The target is a gelsolin-like domain-containing protein from Candidatus Lokiarchaeota archaeon.

Target sequence: MTNEHQIIENEKKENILVFQLNAILEKFDEIDMTKSTLFSELLYHDLVLFFVDPKHKAVWIWKGRGATTRMKFLAAQLAPTIRDRYGIDYTIISVDDGEEPLDFKKCAGLA

Starting nanobody, numbered sequentially along its chain: QVQLVESGGGLVQAGDSLRLACAASGITISRYAMGWFRQAPGKEREYIARIIVIVNLTYYADSVKGRYTISRDNAKNTAYLQMNSLKPEDTANYYCAARRGSKGGYDEDDFQYWGQGTQVTVSS

Modelled complex:
């Protein structure tokens, strides 16, 4: 195990991308994490977020408890576009606010 | 120590506009949701607007939608409430509040920091 291998592993852990659903414009926008401190601080109840998670090979759709039916529908429509662009072999997984699985909690810094 | 200081209240005529400011110290508002509440005499405090600063999303109560605009200036660490087409029923003490984190809702109890309030009085 070389220092180069360890650096690559660390960079993979730091390559989580987060997008927010923009329901008005029916698109997704990347959240600039350099202005945010923690992924867990993004989990506002009125948002739908997409986490592109290389460690778990997943595109997580985190659905805040305040998300409307229209927002949830749009997220389901847009998630394949995110997967195809950022993680073609990744699994799309829906996550409800308050019912987060352990692997998502690790991704979002909740566990 | 955290302080939120409201300013910009006053006595105005129906139909007028006012801009309230909420200057924050001890927190960086870009990491917070900033909210505005109001309380008319003898009534419960009413949640009226919020901005989730990190994602630049705004929300308004139906009673003020279309007339009020919440905004912020991160460089000045200040949130604003632009109030247009004011009505006598908008007369209230207006409070700025701040919260961090995603747990809970946007009820009074979910906000960690509060300003002292600024009075807005709208005469007919």
């Amino acid at each position: 195990m070389t220092n180069e291998h360890q650096i690559i592993e660390n960079e993979k852990k730091e390559n989580i991308l987060v997008f927010q659903l923009n329901a008005i414009l029916e698109k997704f926008d990347e959240i600039d994490m350099t202005k945010s401190t923690l992924f867990s601080e993004l989990l506002y109840h009125d948002l739908v977020l997409f986490f592109v998670d290389p460690k778990h090979k997943a595109v997580w759709i985190w659905k805040g408890r305040g998300a409307t039916t229209r927002m949830k529908f749009l997220a389901a429509q847009l998630a394949p576009t995110i997967r195809d662009r950022y993680g073609i072999d990744y699994t799309i997984i829906s996550v409800d606010d308050g019912e987060e699985p352990l692997d998502f909690k690790k991704c979002a810094g909740l566990a | 120590q955290v302080q939120l200081v409201e300013s910009g209240g006053g006595l105005v005529q129906a139909g007028d506009s006012l801009r309230l400011a909420c200057a924050a110290s001890g927190i960086t508002i870009s990491r917070y949701a900033m909210g505005w509440f109001r309380q008319a005499p003898g009534k419960e405090r009413e949640y009226i607007a919020r901005i989730i600063v990190i994602v630049n999303l705004t929300y308004y109560a139906d009673s003020v939608k279309g007339r009020y605009t919440i905004s912020r200036d991160n460089a000045k660490n200040t949130a604003y409430l632009q109030m247009n087409s004011l009505k006598p029923e908008d007369t209230a003490n207006y409070y700025c509040a701040a919260r961090r984190g995603s747990k809970g809702g946007y009820d009074e109890d979910d906000f960690q920091y509060w300003g002292q309030g600024t009075q807005v009085t709208v005469s007919s």

All structures and outcomes here are model predictions, untested by experiment.

## Trial 1: position 55

How does Val55Thr, in the binder's CDR2, compare with the starting design? It scores below the start, which remains the incumbent. Valine packs against the target's Gln20, Ile31 and Leu47, whereas the threonine variant has no reliable placement. The two side chains are similar in shape, so this largely hydrophobic patch probably disfavors trading a methyl for a hydroxyl.

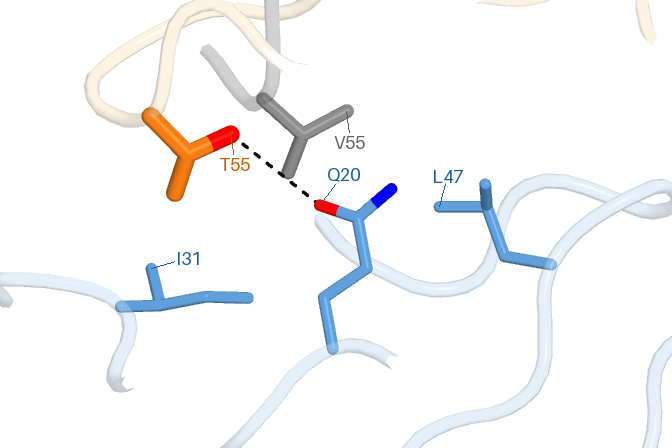
Val55Thr beside target Gln20, Ile31 and Leu47, with the old side chain gray, the new one orange and target residues blue. The close-ups each come from a single predicted structure, whose polar contacts are dashed; the description keeps to bonds found in a majority of the models.

## Trial 2: position 101

What does Gly101Ala do in CDR3? It is predicted to be beneficial and is carried forward. Glycine only grazes target Tyr44, while alanine nestles against Glu41, Leu43 and Tyr44, suggesting that its methyl fills a small gap. Elsewhere, binder Arg31 gains a salt bridge to target Glu41, and binder Val55 loses its packing on Leu47.

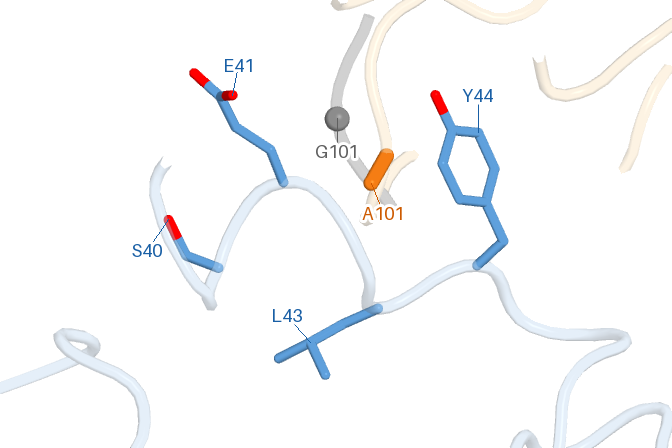
Gly101Ala with target Ser40, Glu41, Leu43 and Tyr44.

## Trial 3: positions 53 and 101

How does Val53Thr/Ala101Ser fare? It ranks far worse than the incumbent, and the model cannot settle on a complex. Val53, in CDR2, has no consistent target contact, while serine puts a hydroxyl where alanine packs against target Leu43 and Tyr44. That polarity may be unwelcome, but the two replacements are not separated.

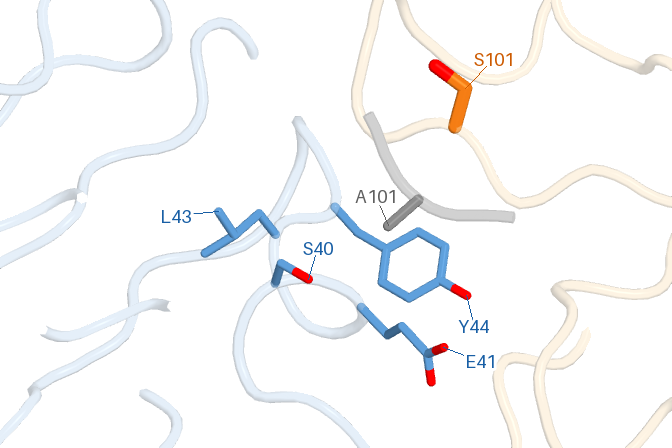
Ala101Ser with target Ser40, Glu41, Leu43 and Tyr44.

## Trial 4: positions 102 and 104

What follows from Ser102Tyr/Gly104Ala in CDR3? The pair comes out far behind in the prediction, with an uncertain binding mode. In the incumbent, Ser102 brushes target Leu43, and the Gly104 backbone hydrogen-bonds to target His45. That bond may need a loop shape that glycine adopts most easily, though the tyrosine could also be responsible.

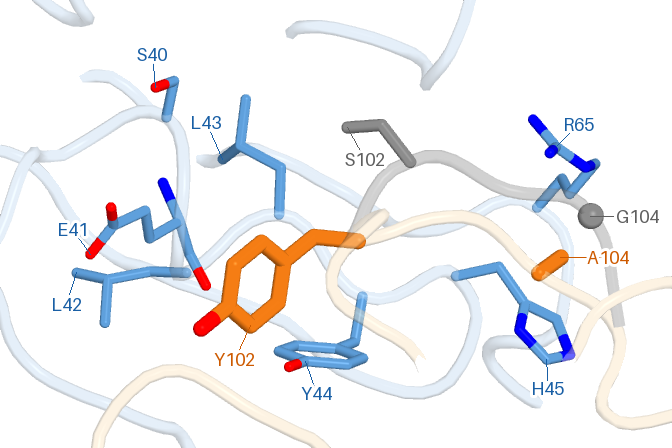
Ser102Tyr/Gly104Ala laid onto the earlier design's pose, near target Leu43, Tyr44, His45 and Arg65.

## Trial 5: positions 32 and 104

Where does Tyr32Glu/Gly104Thr rank? It is far inferior by the score and yields no trustworthy complex. Tyr32, in CDR1, only skims target Tyr44, and glutamate adds negative charge facing an acid-rich surface. Threonine also places a branched side chain on the backbone that bonds to target His45. Either could be costly.

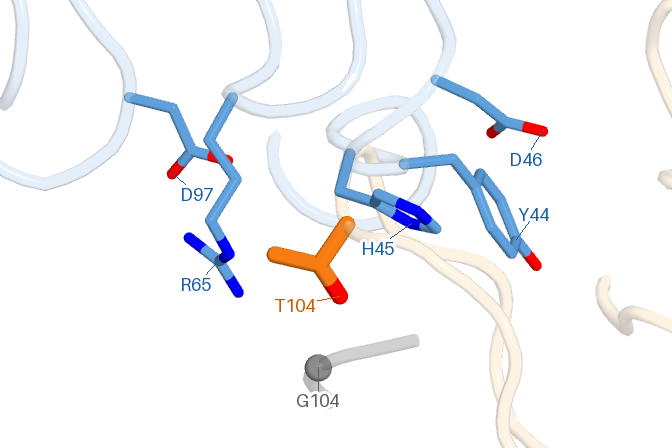
Gly104Thr laid onto the earlier design's pose, near target Tyr44, His45, Asp46 and Arg65.

## Trial 6: position 106

What is the effect of Tyr106Gly in CDR3? It is predicted to be strongly deleterious. The tyrosine lies against target His45 and Asp46 and hydrogen-bonds to Asp46. Glycine offers neither ring nor hydroxyl, and the placement becomes unreliable. Since this replacement comes alone, it points to Tyr106 as an anchor.

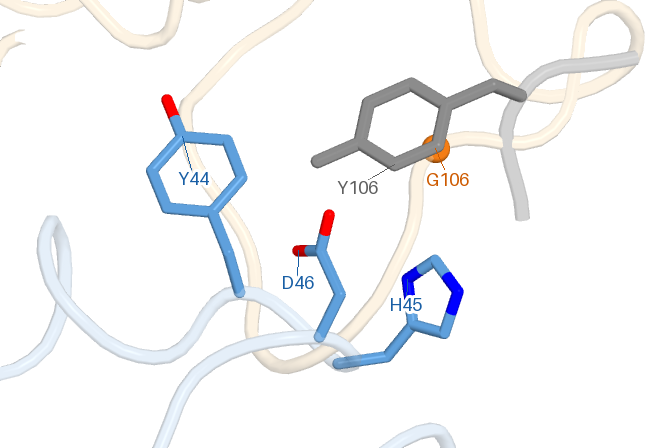
Tyr106Gly laid onto the earlier design's pose, with target Tyr44, His45 and Asp46.

## Trial 7: positions 55 and 106

How does Val55Gly/Tyr106Phe compare? It scores far below the incumbent, without a dependable pose. Phenylalanine keeps the ring but lacks the hydroxyl for target Asp46, while glycine removes the side chain that packs on target Gln20 and Ile31. With both gone, the hydroxyl's own worth remains unknown.

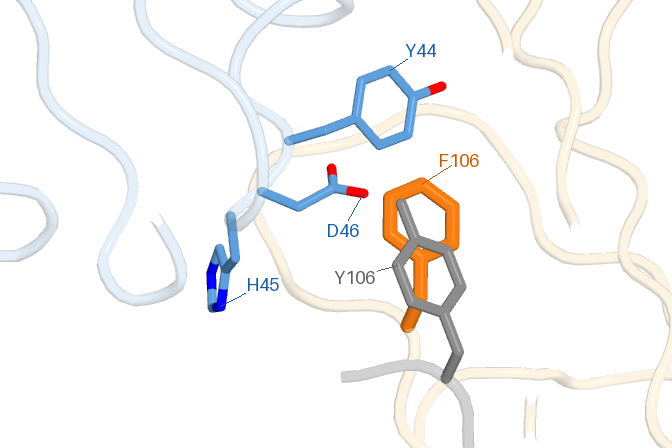
Tyr106Phe with target Tyr44, His45 and Asp46.

## Trial 8: positions 101 and 102

What does Ala101Gly/Ser102Leu bring? It ranks worse, so alanine and serine stay. Gly101 makes a backbone hydrogen bond to target Tyr44 but gives up alanine's packing, and Leu102 merely brushes target Ser40 and Leu43. Binder Ile54, Arg100 and Tyr106 gain packing, apparently too little to compensate. The result agrees with the preference for alanine in trial 2.

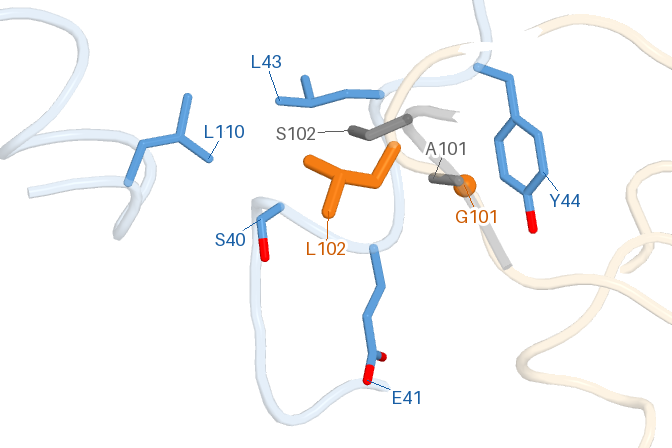
Ala101Gly/Ser102Leu with target Ser40, Glu41, Leu43, Tyr44 and Leu110.

## Trial 9: positions 31 and 52

How does Arg31Pro/Ile52Leu, spanning CDR1 and CDR2, perform? It comes out behind in the prediction. Arginine's salt bridge to target Glu41 and hydrogen bond to the Ser36 backbone give way to proline's faint touch on Thr37. Leu52 keeps isoleucine's contact with target Tyr44 but not Leu47. The binder also shifts: its Ile54 and Val55 gain packing, but its Ala33 loses hold of Tyr44 and its Ala101 of Glu41. These losses plausibly outweigh the gains.

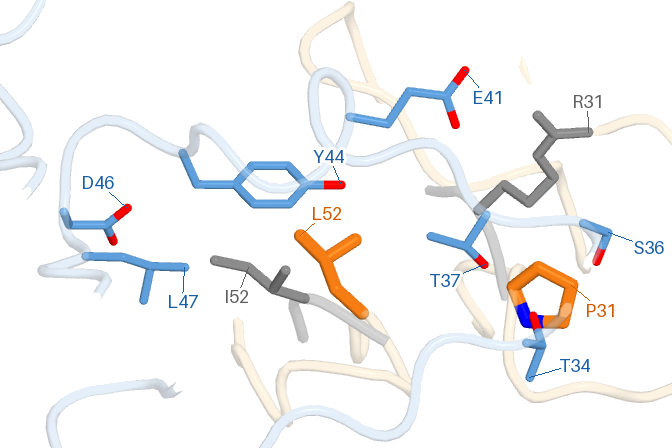
Arg31Pro/Ile52Leu with target Ser36, Thr37, Glu41, Tyr44 and Leu47.

## Trial 10: positions 52 and 100

What happens with Ile52Val/Arg100Asn? The variant is far inferior by the score, and its placement is unresolved. Valine shortens the side chain resting on target Tyr44 and Leu47, and neutral asparagine cannot reproduce the salt bridge from CDR3's Arg100 to target Glu41. Either loss could account for the drop.

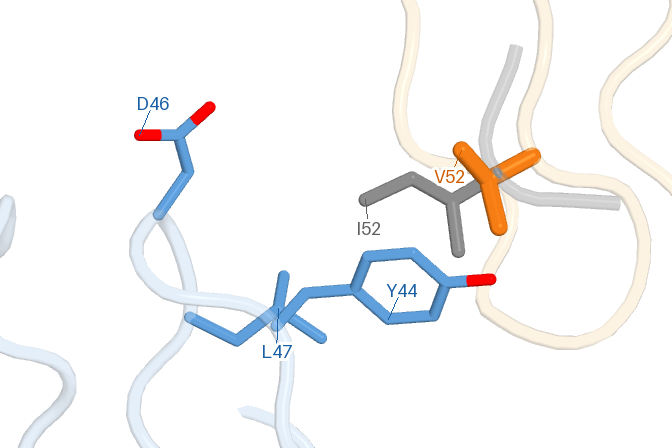
Ile52Val with target Tyr44, Asp46 and Leu47.

## Trial 11: positions 101 and 105

Where does Ala101Leu/Gly105Tyr land? It ranks far worse, and no credible complex emerges. Leucine may overfill the space alanine occupies among target Glu41, Leu43 and Tyr44. Tyrosine also adds a large ring where CDR3's Gly105 just grazes target His45, so crowding at either position is possible.

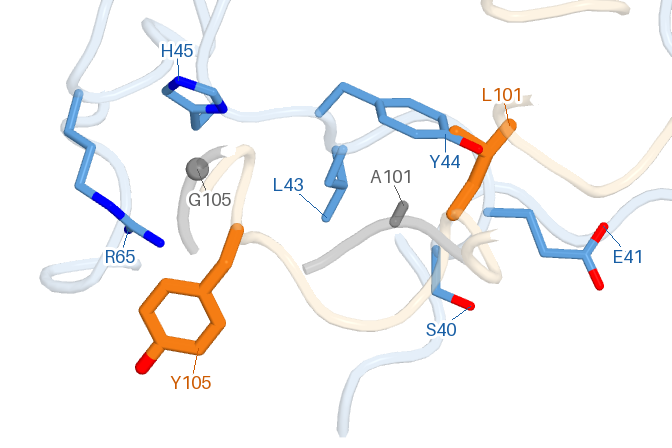
Ala101Leu/Gly105Tyr laid onto the earlier design's pose, near target Glu41, Leu43, Tyr44, His45 and Arg65.

## Trial 12: positions 30 and 99

How does Ser30Arg/Arg99Leu fare? It scores above the incumbent and takes its place. In CDR1, Ser30 has no consistent contact, but arginine reaches the backbone of target Asp32 with a hydrogen bond. In CDR3, leucine packs on target Tyr44, which Arg99 only skims. Binder Arg31 and Ile54 gain packing, and binder Lys103 gains a backbone hydrogen bond to target Arg65, while Val55 loses one to Gln20. Either replacement may supply the benefit.

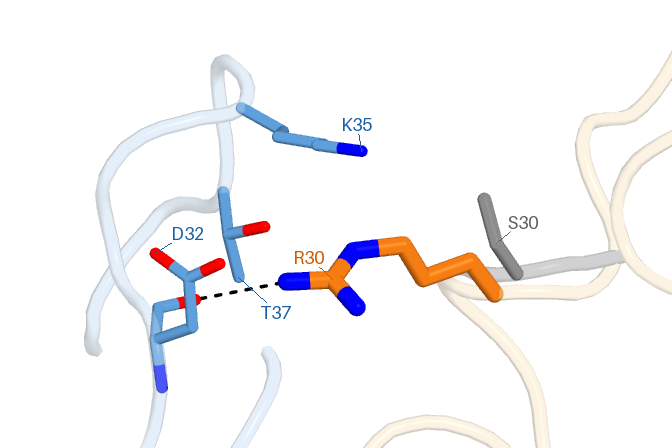
Ser30Arg with target Asp32, Lys35 and Thr37.

## Trial 13: positions 55 and 101

What does Val55Ile/Ala101Val do? It is predicted to be strongly deleterious, leaving the binding mode in doubt. Both replacements stay hydrophobic but enlarge side chains that already pack: Val55 on target Gln20, Ile31 and Leu47, and Ala101 on Glu41, Leu43 and Tyr44. At least one site probably has little room to spare.

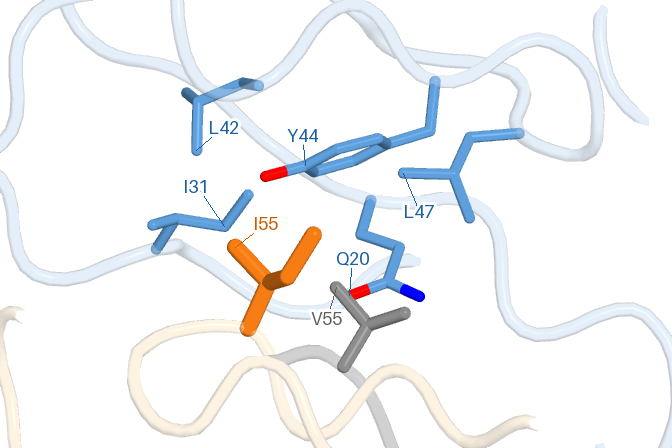
Val55Ile with target Gln20, Ile31, Leu42, Tyr44 and Leu47.

## Trial 14: positions 57 and 102

How does Leu57Thr/Ser102Gly compare? It comes out ahead in the prediction, and both replacements are kept. In CDR2, leucine has only a light contact with target Leu47, while threonine packs against it and hydrogen-bonds to Gln20, suiting a spot with both polar and nonpolar neighbors. Gly102 still brushes Leu43, and binder Lys103 loses its bond to Arg65. The contacts suggest threonine as the source of the gain, though it is not tried alone.

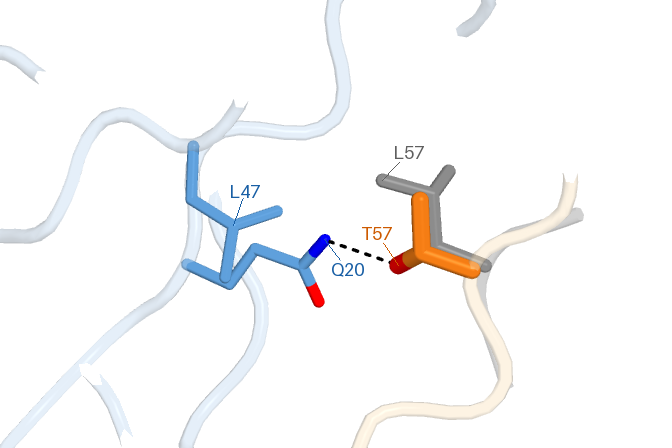
Leu57Thr with target Gln20 and Leu47.

## Trial 15: positions 102 and 105

What follows from Gly102Arg/Gly105Asp? The pair is superior by the score and becomes the incumbent. Both glycines hardly meet the target. Arg102 now packs on target Leu43 and Leu110 and forms salt bridges with Asp97 and Glu100, while Asp105 packs on His45 and pairs with Arg65. Binder Leu99 loses its packing on Tyr44. Matching charges probably explain the gain, although each replacement's share is unknown.

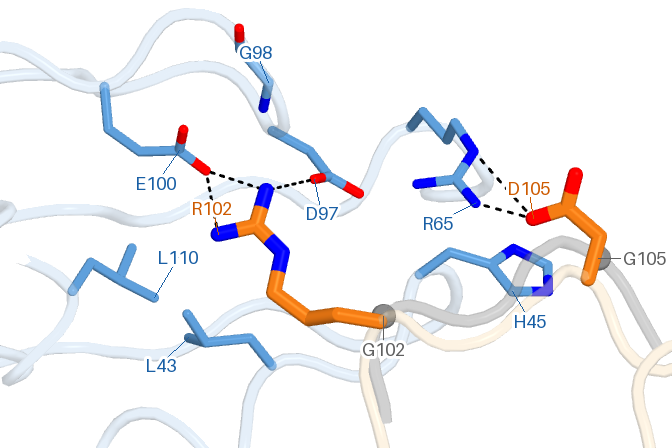
Gly102Arg/Gly105Asp with target Leu43, His45, Arg65, Asp97, Glu100 and Leu110.

## Trial 16: position 32

What is the effect of Tyr32Asp? It scores far below the incumbent, with no reliable placement. Tyrosine's slight contact with target Tyr44 does not explain so large a drop. The ring may support the binder's loops, or an acid may be unwelcome here. Both readings also fit trial 5.

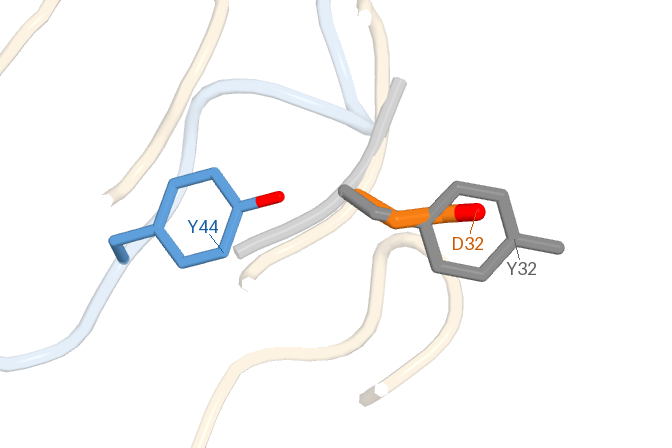
Tyr32Asp with target Tyr44.

## What the predictions favor

The best design comes from trial 15 and ranks far better than the start, with a confidently modelled interface. It carries Ser30Arg/Leu57Thr/Arg99Leu/Gly101Ala/Ser102Arg/Gly105Asp.

Final sequence: QVQLVESGGGLVQAGDSLRLACAASGITIRRYAMGWFRQAPGKEREYIARIIVIVNTTYYADSVKGRYTISRDNAKNTAYLQMNSLKPEDTANYYCAALRARKGDYDEDDFQYWGQGTQVTVSS

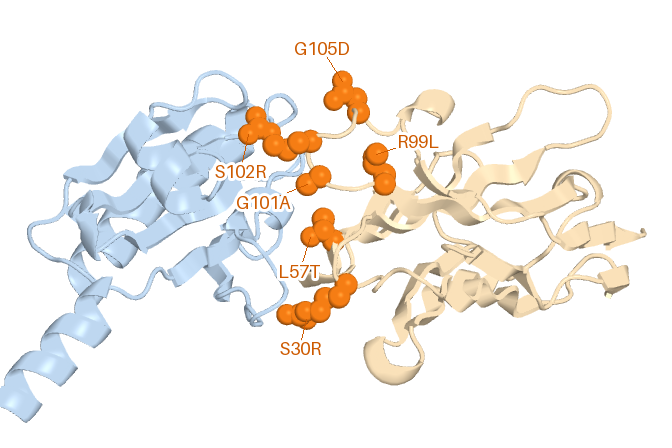
The whole final complex, with the target pale blue, the binder pale orange and side chains that differ from the start as orange spheres.

The predictions favor a closely fitted hydrophobic center. Binder Ala33, Ile52 and Ala101 gather around target Tyr44, while Ile54 and Val55 cover target Ile31. Position 101 does best with alanine and position 55 with valine. Nearby, Thr57 offers a hydroxyl to target Gln20 and packs on Leu47, and Tyr106 supplies a ring and hydroxyl at target His45 and Asp46.

Around that center, they favor complementary charges: binder Arg31 and Arg100 for target Glu41, Arg50 for Asp46, Arg102 for Asp97 and Glu100, and Asp105 for Arg65. Binder Arg30 adds a hydrogen bond to the target's backbone at Asp32.

The clearest things to avoid are threonine at 55, loss of the Tyr106 side chain and an acid in place of Tyr32. Paired replacements also argue, less conclusively, against enlarging 55 or 101, making 101 polar, replacing Gly104 or Ile52, and removing the arginines that meet target Glu41.